The target was the tellurium resistance protein TehB from Sulfurovum sp., with the sequence: MAIEDKERWNTKYQNKQTPNLPTEIVKEYASFSSGKVALDVACGLGRHSKYLAKQGFKVDALDISSVAISKLQNIENITAIEVDFDTYTLQKEKYDLIVCTYYLERKIFSQMIDALKPNGILIMETFIQHAINEREPSNPLFMLHSGELESFFKKRCEILHIKEWIDSDYQGFKTMKTSMVARKKRE

The starting binder was a nanobody, numbered here sequentially along its chain: QVQLQESGGGLVQAGGSLRLSCAASGTIVSDNPMGWYRQAPGKERELVAGIPSVDFTTYADSVKSRFTISRDNAKNTVYLQMNSLKPEDTAVYYCAAGRSPRSGDLYWGQGTQVTVSS

This is the structural model for those sequences.
Amino acid sequence: MAIEDKERWNTKYQNKQTPNLPTEIVKEYASFSSGKVALDVACGLGRHSKYLAKQGFKVDALDISSVAISKLQNIENITAIEVDFDTYTLQKEKYDLIVCTYYLERKIFSQMIDALKPNGILIMETFIQHAINEREPSNPLFMLHSGELESFFKKRCEILHIKEWIDSDYQGFKTMKTSMVARKKRE
Amino acid sequence: QVQLQESGGGLVQAGGSLRLSCAASGTIVSDNPMGWYRQAPGKERELVAGIPSVDFTTYADSVKSRFTISRDNAKNTVYLQMNSLKPEDTAVYYCAAGRSPRSGDLYWGQGTQVTVSS
Repeated sequence: MAIEDKERWNTKYQNKQTPNLPTEIVKEYASFSSGKVALDVACGLGRHSKYLAKQGFKVDALDISSVAISKLQNIENITAIEVDFDTYTLQKEKYDLIVCTYYLERKIFSQMIDALKPNGILIMETFIQHAINEREPSNPLFMLHSGELESFFKKRCEILHIKEWIDSDYQGFKTMKTSMVARKKRE
Repeated sequence: QVQLQESGGGLVQAGGSLRLSCAASGTIVSDNPMGWYRQAPGKERELVAGIPSVDFTTYADSVKSRFTISRDNAKNTVYLQMNSLKPEDTAVYYCAAGRSPRSGDLYWGQGTQVTVSS
């Protein structure tokens, strides 16, 4: 339930159990955006929102956690909004750049493409299902699988970057990760 | 109320084939992650085949090329075609549907037994 997710994430953010530095893929590829209107999906404590705002973006920062959103209030160029993506619909053709890291909701994949302006950029990075993952698997059906991002997004986007690699989660457990940068096709 | 009803299990000789069906109600199979899990005696339940998103399928390595997951959206039904069955495929097979991606919860069917004799 969305309330249970909110409470779980509020606890994590109060305890500062999440990363606070922008990911390398966002630092490397944010400049590929031709405009400065950005969305940070499931922004958490706002590591990417803050980075993008410093790079001159006007950022919509969306998260289910009221604790996370409260910590993002009154920051220049950041509009922080508490949302539940089970019920929230992204505005179409609004963003030059969308960042979605360590959050997976397949129901919003098409919405993210729709929310991009023509030639807009989507940056994603998250975990994928793999036998080497050391944590108890979340249900594999909900995890991304190898090749899945490329398979979905190549239909409506040009894939500028795609990578899968072995890394560690923020608690140090071995995990397989993927990252992608996609540009929305015209038409 | 989500309900998942499996059918098509049974006893089959090694090398044979079975087709499992999962009729769903209260959820739409084209809109949600769908999959087949199995549980052999003394083992944990494992994902065998899945449709985690539209137009993407995934399979456990042990069943690749032998099993095919599919769906019929008009009948709101998911299938598992199992070919070249081996005794190690013996298990209770469960249909599963996505419930909450954040918690990882699934809706489950009651299961159907598949027994492969040598």

All structures and binding outcomes below came from computation, and none was measured.

The first variant carried V54E and T58I in the binder's CDR2 loop, and computed binding went up. Val54 had made no lasting contact, whereas Glu54 just reached the target's oppositely charged Lys155. Ile58 lay against target His145 as threonine had, but offered it a more nonpolar surface, and the binder's framework residue Leu47 gained contact with target Leu141. Either mutation could have supplied the benefit. Both were kept, and this variant became the parent, the best design so far and the basis for the next comparison.

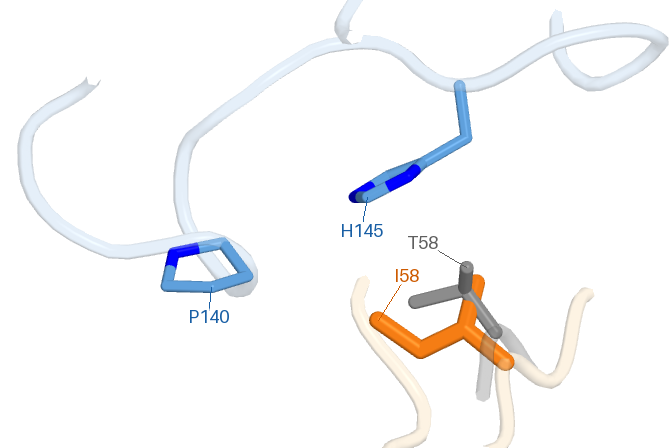
T58I is shown near target Pro140 and His145, with the old side chain in gray, the new one in orange and target residues in blue. These views use one predicted model apiece and draw its polar contacts as dashes; the text goes by what most predictions agree on, which may be fewer bonds.

With G98N and R102Y in CDR3, predicted affinity was lower, and the parent stayed. Asn98 added a hydrogen bond to target Asn139. Tyr102 still rested on target Asp5, but as a neutral residue it could not keep arginine's salt bridges to Asp5 and Glu105. Binder Pro33 and Leu106 also came away from target Phe142. The lost charge pairing and packing plausibly outweighed the new hydrogen bond.

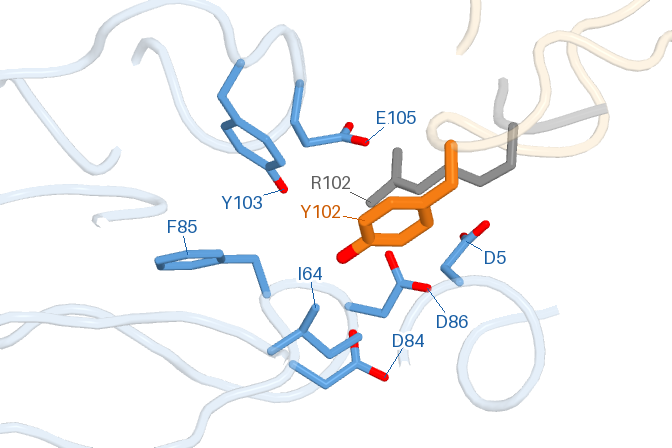
R102Y is shown among target residues including Asp5, Asp84, Asp86 and Glu105.

Combining I58T in CDR2 with P101Y in CDR3 gave a far poorer predicted binder, which was discarded. In the parent, Ile58 had lain on target His145 and Pro101 on target Phe142, but the variant could not be placed reliably. Since Thr58 had been compatible with binding in the starting model, the bulky tyrosine was the likelier cause.

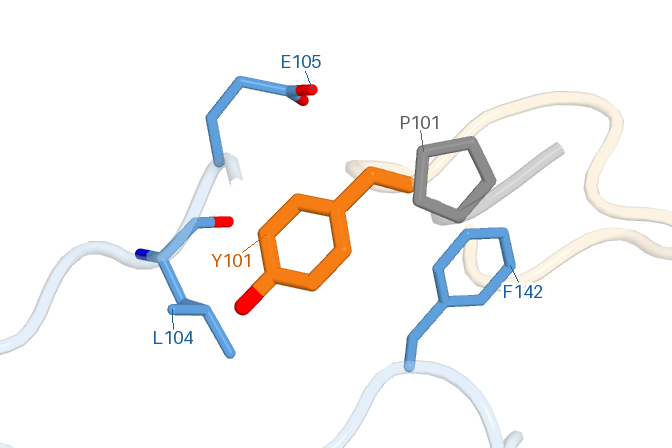
P101Y is shown beside target Leu104, Glu105 and Phe142.

A variant with M34I, D55Q and G104N, one mutation in each CDR, ranked lower than the parent. Binder residue 34 only grazed target Leu141 in either form. Gln55 replaced a salt bridge to target Lys155 with a hydrogen bond, giving up the attraction between charges. Gly104 had bonded through its backbone to target Asn139, while Asn104 leaned on target Phe142, which binder Pro101 no longer contacted. Either exchange may have been costly.

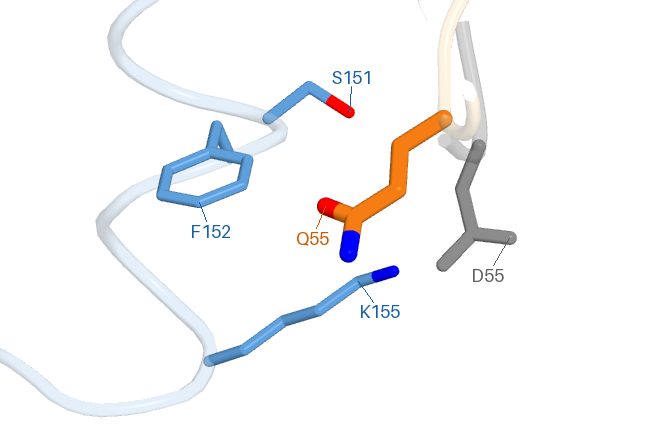
D55Q is shown with target Ser151, Phe152 and Lys155.

For S53W in CDR2 with S100Y and L106Q in CDR3, computed binding went down. Trp53 kept serine's hydrogen bond to target Glu148 and spread over Arg106 and Phe152, while Tyr100, like the serine before it, hardly reached target Phe142. Gln106 exchanged leucine's packing on target Asn139 and Phe142 for a hydrogen bond to Asn139. Binder Pro52 also lost its hold on target Leu141 and His145. The tryptophan's extra surface apparently did not repay these losses.

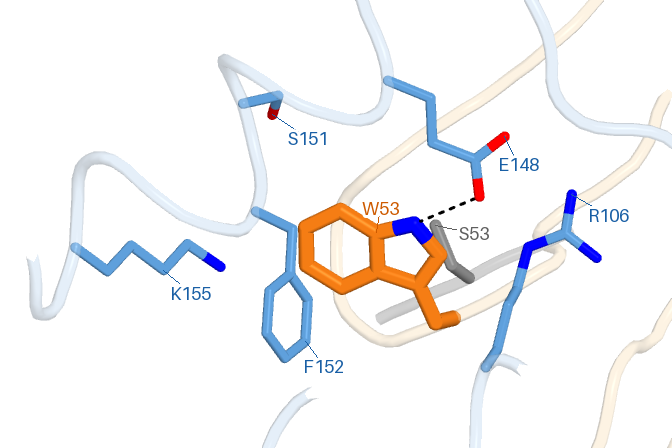
S53W is shown with target residues including Arg106, Glu148 and Phe152.

F56R in CDR2 and G104Y in CDR3 made predicted affinity much lower, and no dependable complex emerged. The parent's Phe56 had covered target His145, Gly147, Glu148 and Ser151, and its Gly104 backbone had bonded to target Asn139. A flexible, charged arginine may have replaced the flat ring poorly, or tyrosine may not have fitted where glycine sat.

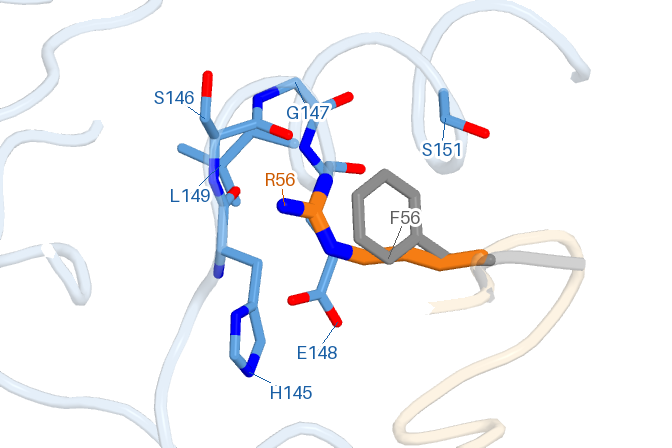
F56R is overlaid on the parent's pose near target His145, Gly147, Glu148 and Ser151.

The variant bearing D55V, I58D and P101I ranked far lower. The parent's residues had paired with target Lys155 and rested on His145 and Phe142, respectively. The mutations removed a charge from a salt bridge, put a charge at a packing site and freed a backbone that proline had restrained. With no trustworthy pose, these possible costs could not be separated.

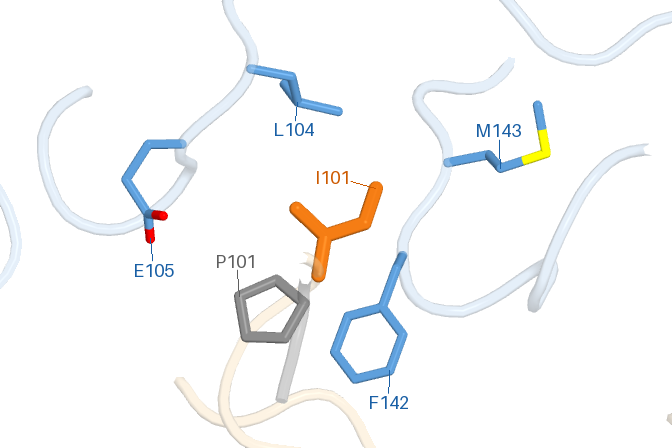
P101I is superimposed on the parent's pose beside target Leu104, Glu105, Phe142 and Met143.

After G50R in CDR2 and R102T in CDR3, computed binding went down sharply, and the binding geometry was again uncertain. Gly50 had sat at the edge of target Leu141, where there may have been little room for arginine. Threonine at binder position 102 had neither the length nor the charge to reproduce the salt bridges to target Asp5 and Glu105.

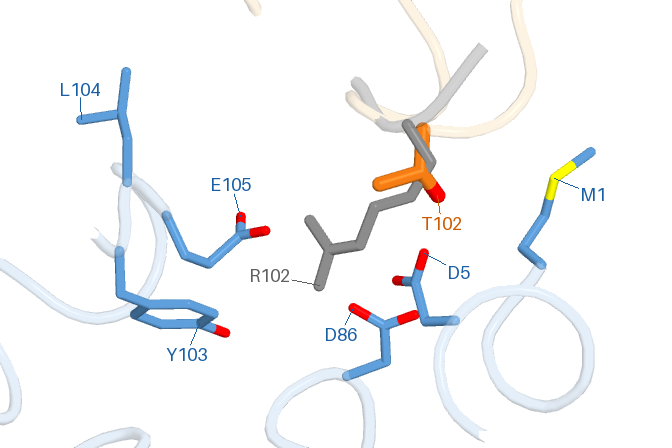
R102T is laid onto the parent's pose near target Asp5, Asp86 and Glu105.

P52L in CDR2 and P101S in CDR3 produced a better predicted binder. Pro52 had contacted target Leu141 and His145, while the longer Leu52 lay against Leu141 and Arg106, whose side chain has a nonpolar stem. Ser101 stayed on target Phe142 and added a hydrogen bond to Glu105. Binder Ser53 and Glu54 settled onto target Phe152, and binder Arg102 onto target Ile64, although binder Asp55 lost its salt bridge to target Lys155. The broader packing probably helped, and both mutations passed into the new parent.

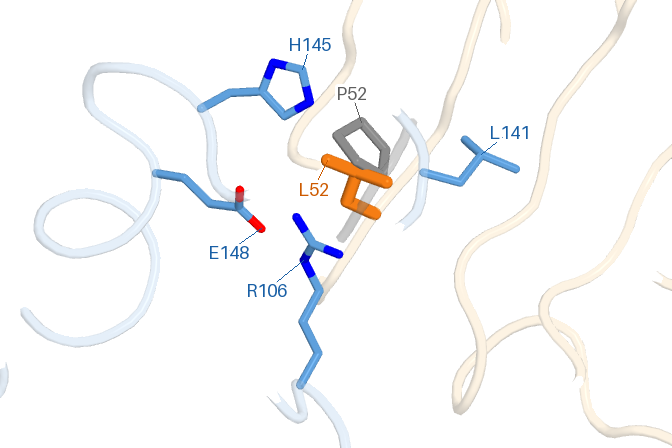
P52L is shown with target Arg106, Leu141, His145 and Glu148.

On that parent, G35D in CDR1 and L106V in CDR3 gave much lower predicted affinity. Asp35 pressed a charged group against the target's nonpolar Leu141, which glycine had only brushed. Val106 kept leucine's contact with target Phe142 but met Leu141 in place of Asn139. Binder Leu47 and Leu52 both lost target Leu141, and binder Pro33 lost Phe142, suggesting that the fit around this hydrophobic patch had been disturbed.

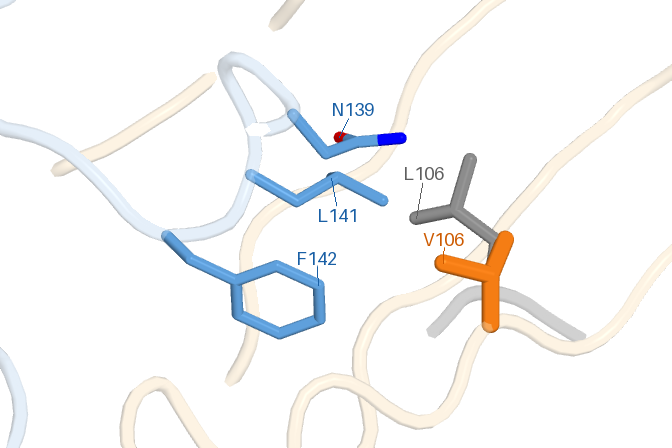
L106V is shown near target Asn139, Leu141 and Phe142, with the parent laid onto the variant's pose.

P33A, L52P and S103G, spread across the three CDRs, together ranked far lower. Ala33 still lay on target Leu141 and Phe142, Pro52 still met target Arg106 and Leu141, and Gly103 came faintly within reach of target Asp5 and Arg8, where serine had had no stable partner. These contacts explained little. The cost may have been indirect, since binder Ser53 and Glu54 left target Phe152 and Glu54 lost the salt bridge it had by then formed with target Lys155.

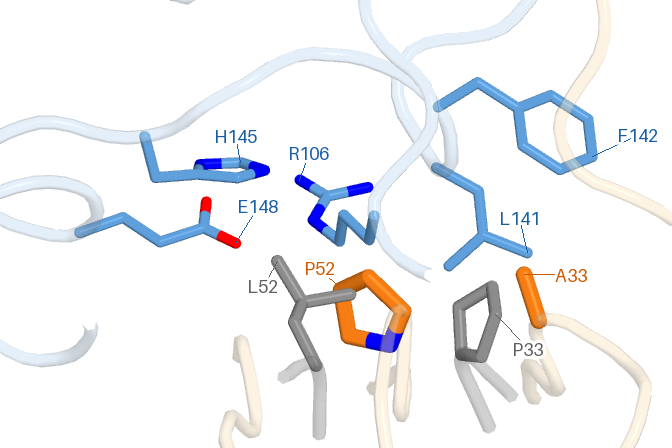
L52P and P33A are shown with target residues including Arg106, Leu141 and Phe142.

Introducing D31E and G35S in CDR1 with E54I in CDR2 yielded a much poorer predicted binder. Binder residue 31 remained at the fringe of target Lys107. Ile54 preserved the packing on target Phe152 but gave up the salt bridge to Lys155, and Ser35 brought a polar group against target Leu141. The lost charge pair was one plausible cause, and filling the space beside Leu141, as Asp35 had also done, was another.

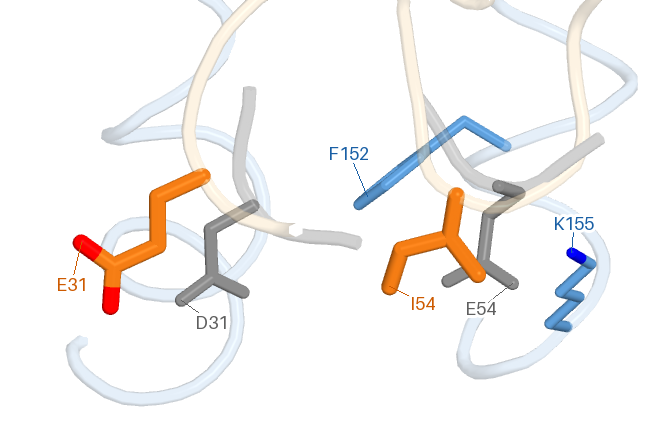
E54I and D31E are shown with target Phe152 and Lys155.

When S53K, F56W and S101G were combined, computed binding went down steeply, leaving no credible pose. Ser53 had sat against target Arg106 and Phe152, so a lysine there risked repulsion from the arginine. Tryptophan may have been too large for the site of Phe56 over target Gly147, Glu148 and Ser151. Gly101 removed the side chain from a residue that had engaged target Glu105 and Phe142.

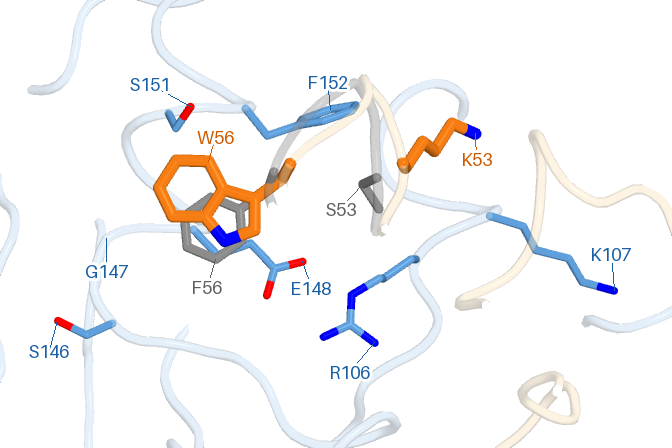
F56W and S53K are shown near target Arg106, Gly147, Glu148, Ser151 and Phe152.

With P33Y, L52H and E54L, predicted affinity was far lower, and the variant found no well-defined position on the target. Pro33 and Leu52 had both rested on target Leu141, where a large tyrosine and a more polar histidine could have spoiled the fit. Leu54 also lacked the charge that had paired glutamate with target Lys155.

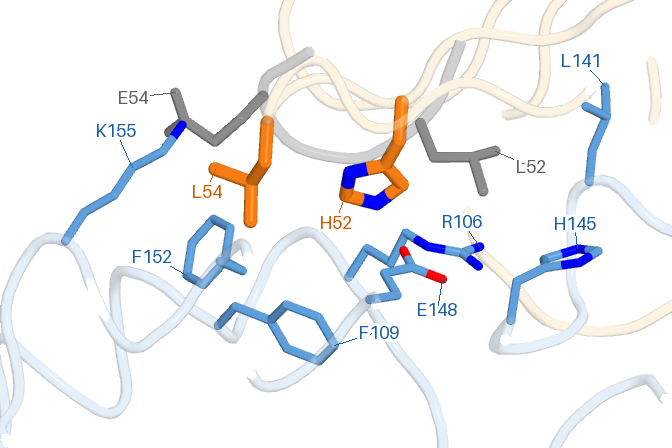
L52H and E54L are overlaid on the parent's pose near target Arg106, Leu141, Phe152 and Lys155.

The variant with D31W, S53G and S101M, one in each CDR, ranked higher. Asp31 had scarcely reached target Lys107, but Trp31 lay against both Arg106 and Lys107, whose long, positive side chains suit an aromatic face. Met101 traded the hydrogen bond to target Glu105 for packing across Leu104, Glu105 and Phe142. Gly53 surrendered most of serine's contact with target Arg106 and Phe152.

Elsewhere, binder Asp55 regained its salt bridge to target Lys155, while CDR3 lost contacts with target Ile64 and Asn139. The two larger side chains probably outweighed the losses, though no mutation was tested alone. All three were carried into the new parent.

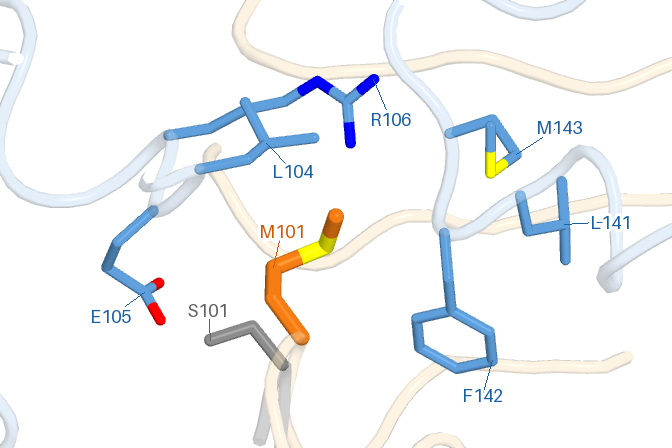
S101M is shown among target residues including Leu104, Glu105 and Phe142.

L52P and M101P restored the two starting prolines, and computed binding went down. Pro52 held target Leu141 and His145 but lacked leucine's reach to Arg106 and Glu148. Pro101 merely skimmed target Glu105 and Phe142, which methionine had covered along with Leu104. A new salt bridge from binder Arg102 to target Glu105 evidently did not compensate. This agreed with the earlier gain on replacing both prolines.

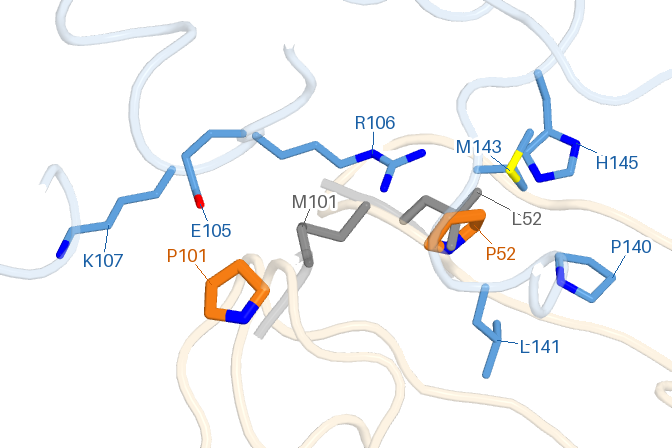
L52P and M101P are shown near target Glu105, Arg106, Leu141 and His145.

The CDR3 pair R99F and L106S made a far poorer predicted binder. Arg99 had lacked a stable partner, and Phe99 only brushed target Glu105 and Phe142. Ser106 remained on Phe142, but with much less nonpolar surface than leucine. Farther away, binder Leu47 and Ile58 lost target Pro140, and binder Phe56 lost His145, so the mutations may have shifted how the whole nanobody sat.

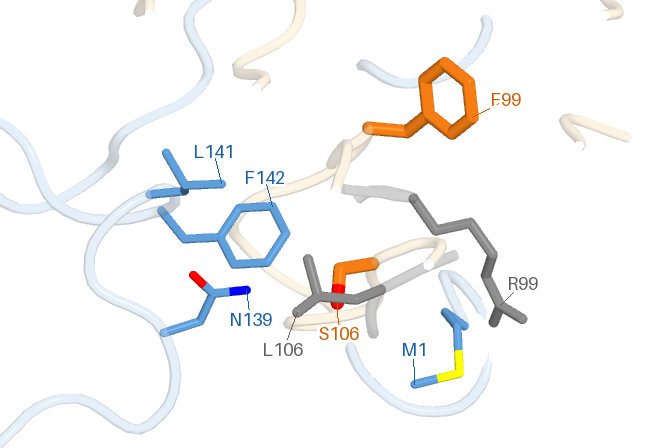
L106S and R99F are shown with target Met1, Asn139, Leu141 and Phe142.

For W31E, F56T and M101F, predicted affinity was much lower, and no reliable complex was obtained. Glu31 offered a complementary charge to target Arg106 and Lys107 but removed the ring that had covered them. Thr56 was probably too small to span the stretch from target His145 to Ser151, and the rigid Phe101 may have fitted around target Leu104 and Phe142 less easily than methionine. The parent was retained.

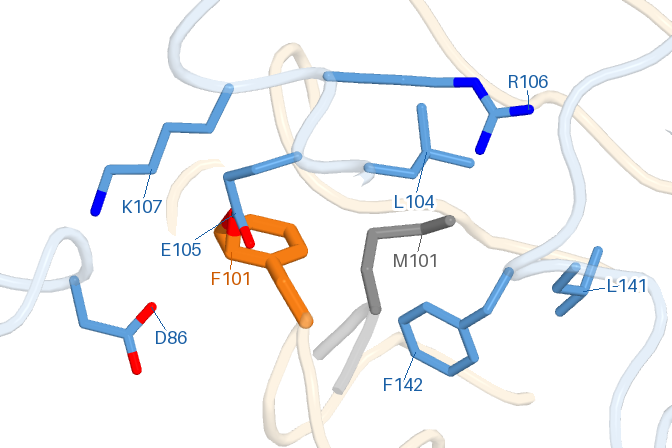
M101F is shown with target residues including Leu104, Glu105 and Phe142.

The best design overall therefore differed from the start by D31W, P52L, S53G, V54E, T58I and P101M. It ranked far higher than the starting nanobody, and its interface was predicted with confidence.

Its sequence was: QVQLQESGGGLVQAGGSLRLSCAASGTIVSWNPMGWYRQAPGKERELVAGILGEDFTIYADSVKSRFTISRDNAKNTVYLQMNSLKPEDTAVYYCAAGRSMRSGDLYWGQGTQVTVSS

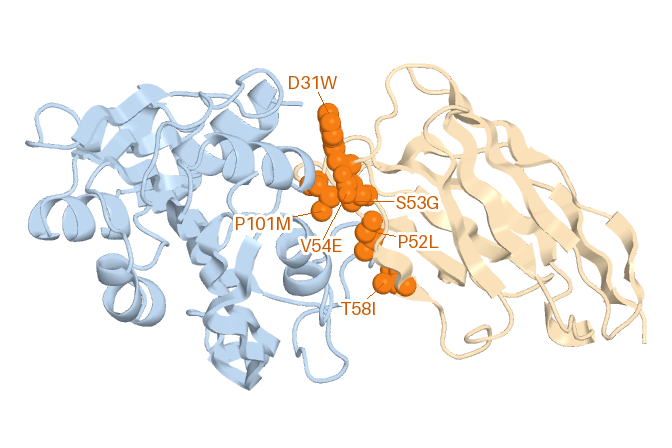
The whole final complex is shown with the target in pale blue, the binder in pale orange and the side chains that differ from the start as orange spheres.

Against this target, the predictions favored a largely nonpolar binder surface around the loop bearing Pro140, Leu141, Phe142 and His145. Binder Pro33, Tyr37, Leu47, Leu52, Ile58, Met101 and Leu106 supplied it, with Tyr37 also hydrogen bonding to target Asn139. Leucine at 52 and methionine at 101 were preferred, as a pair, to prolines. Aromatic rings flanked this core, with binder Trp31 on target Arg106 and Lys107, and binder Phe56 across target His145, Gly147, Glu148 and Ser151. At the edges the predictions favored complementary charges, namely acidic residues at binder positions 54 and 55 for target Lys155, and arginine at binder position 102 for target Asp5, Asp84 and Asp86.

The predictions argued against putting polar or bulky side chains in place of binder Gly35, Gly50 or Gly104, against shortening binder Leu106 or making it polar, and against replacing binder Pro33, Phe56 or Arg102 or removing the charges at 54 and 55. Every variant with such a change ranked lower, although each carried other mutations too, so these preferences remained inferences from combinations.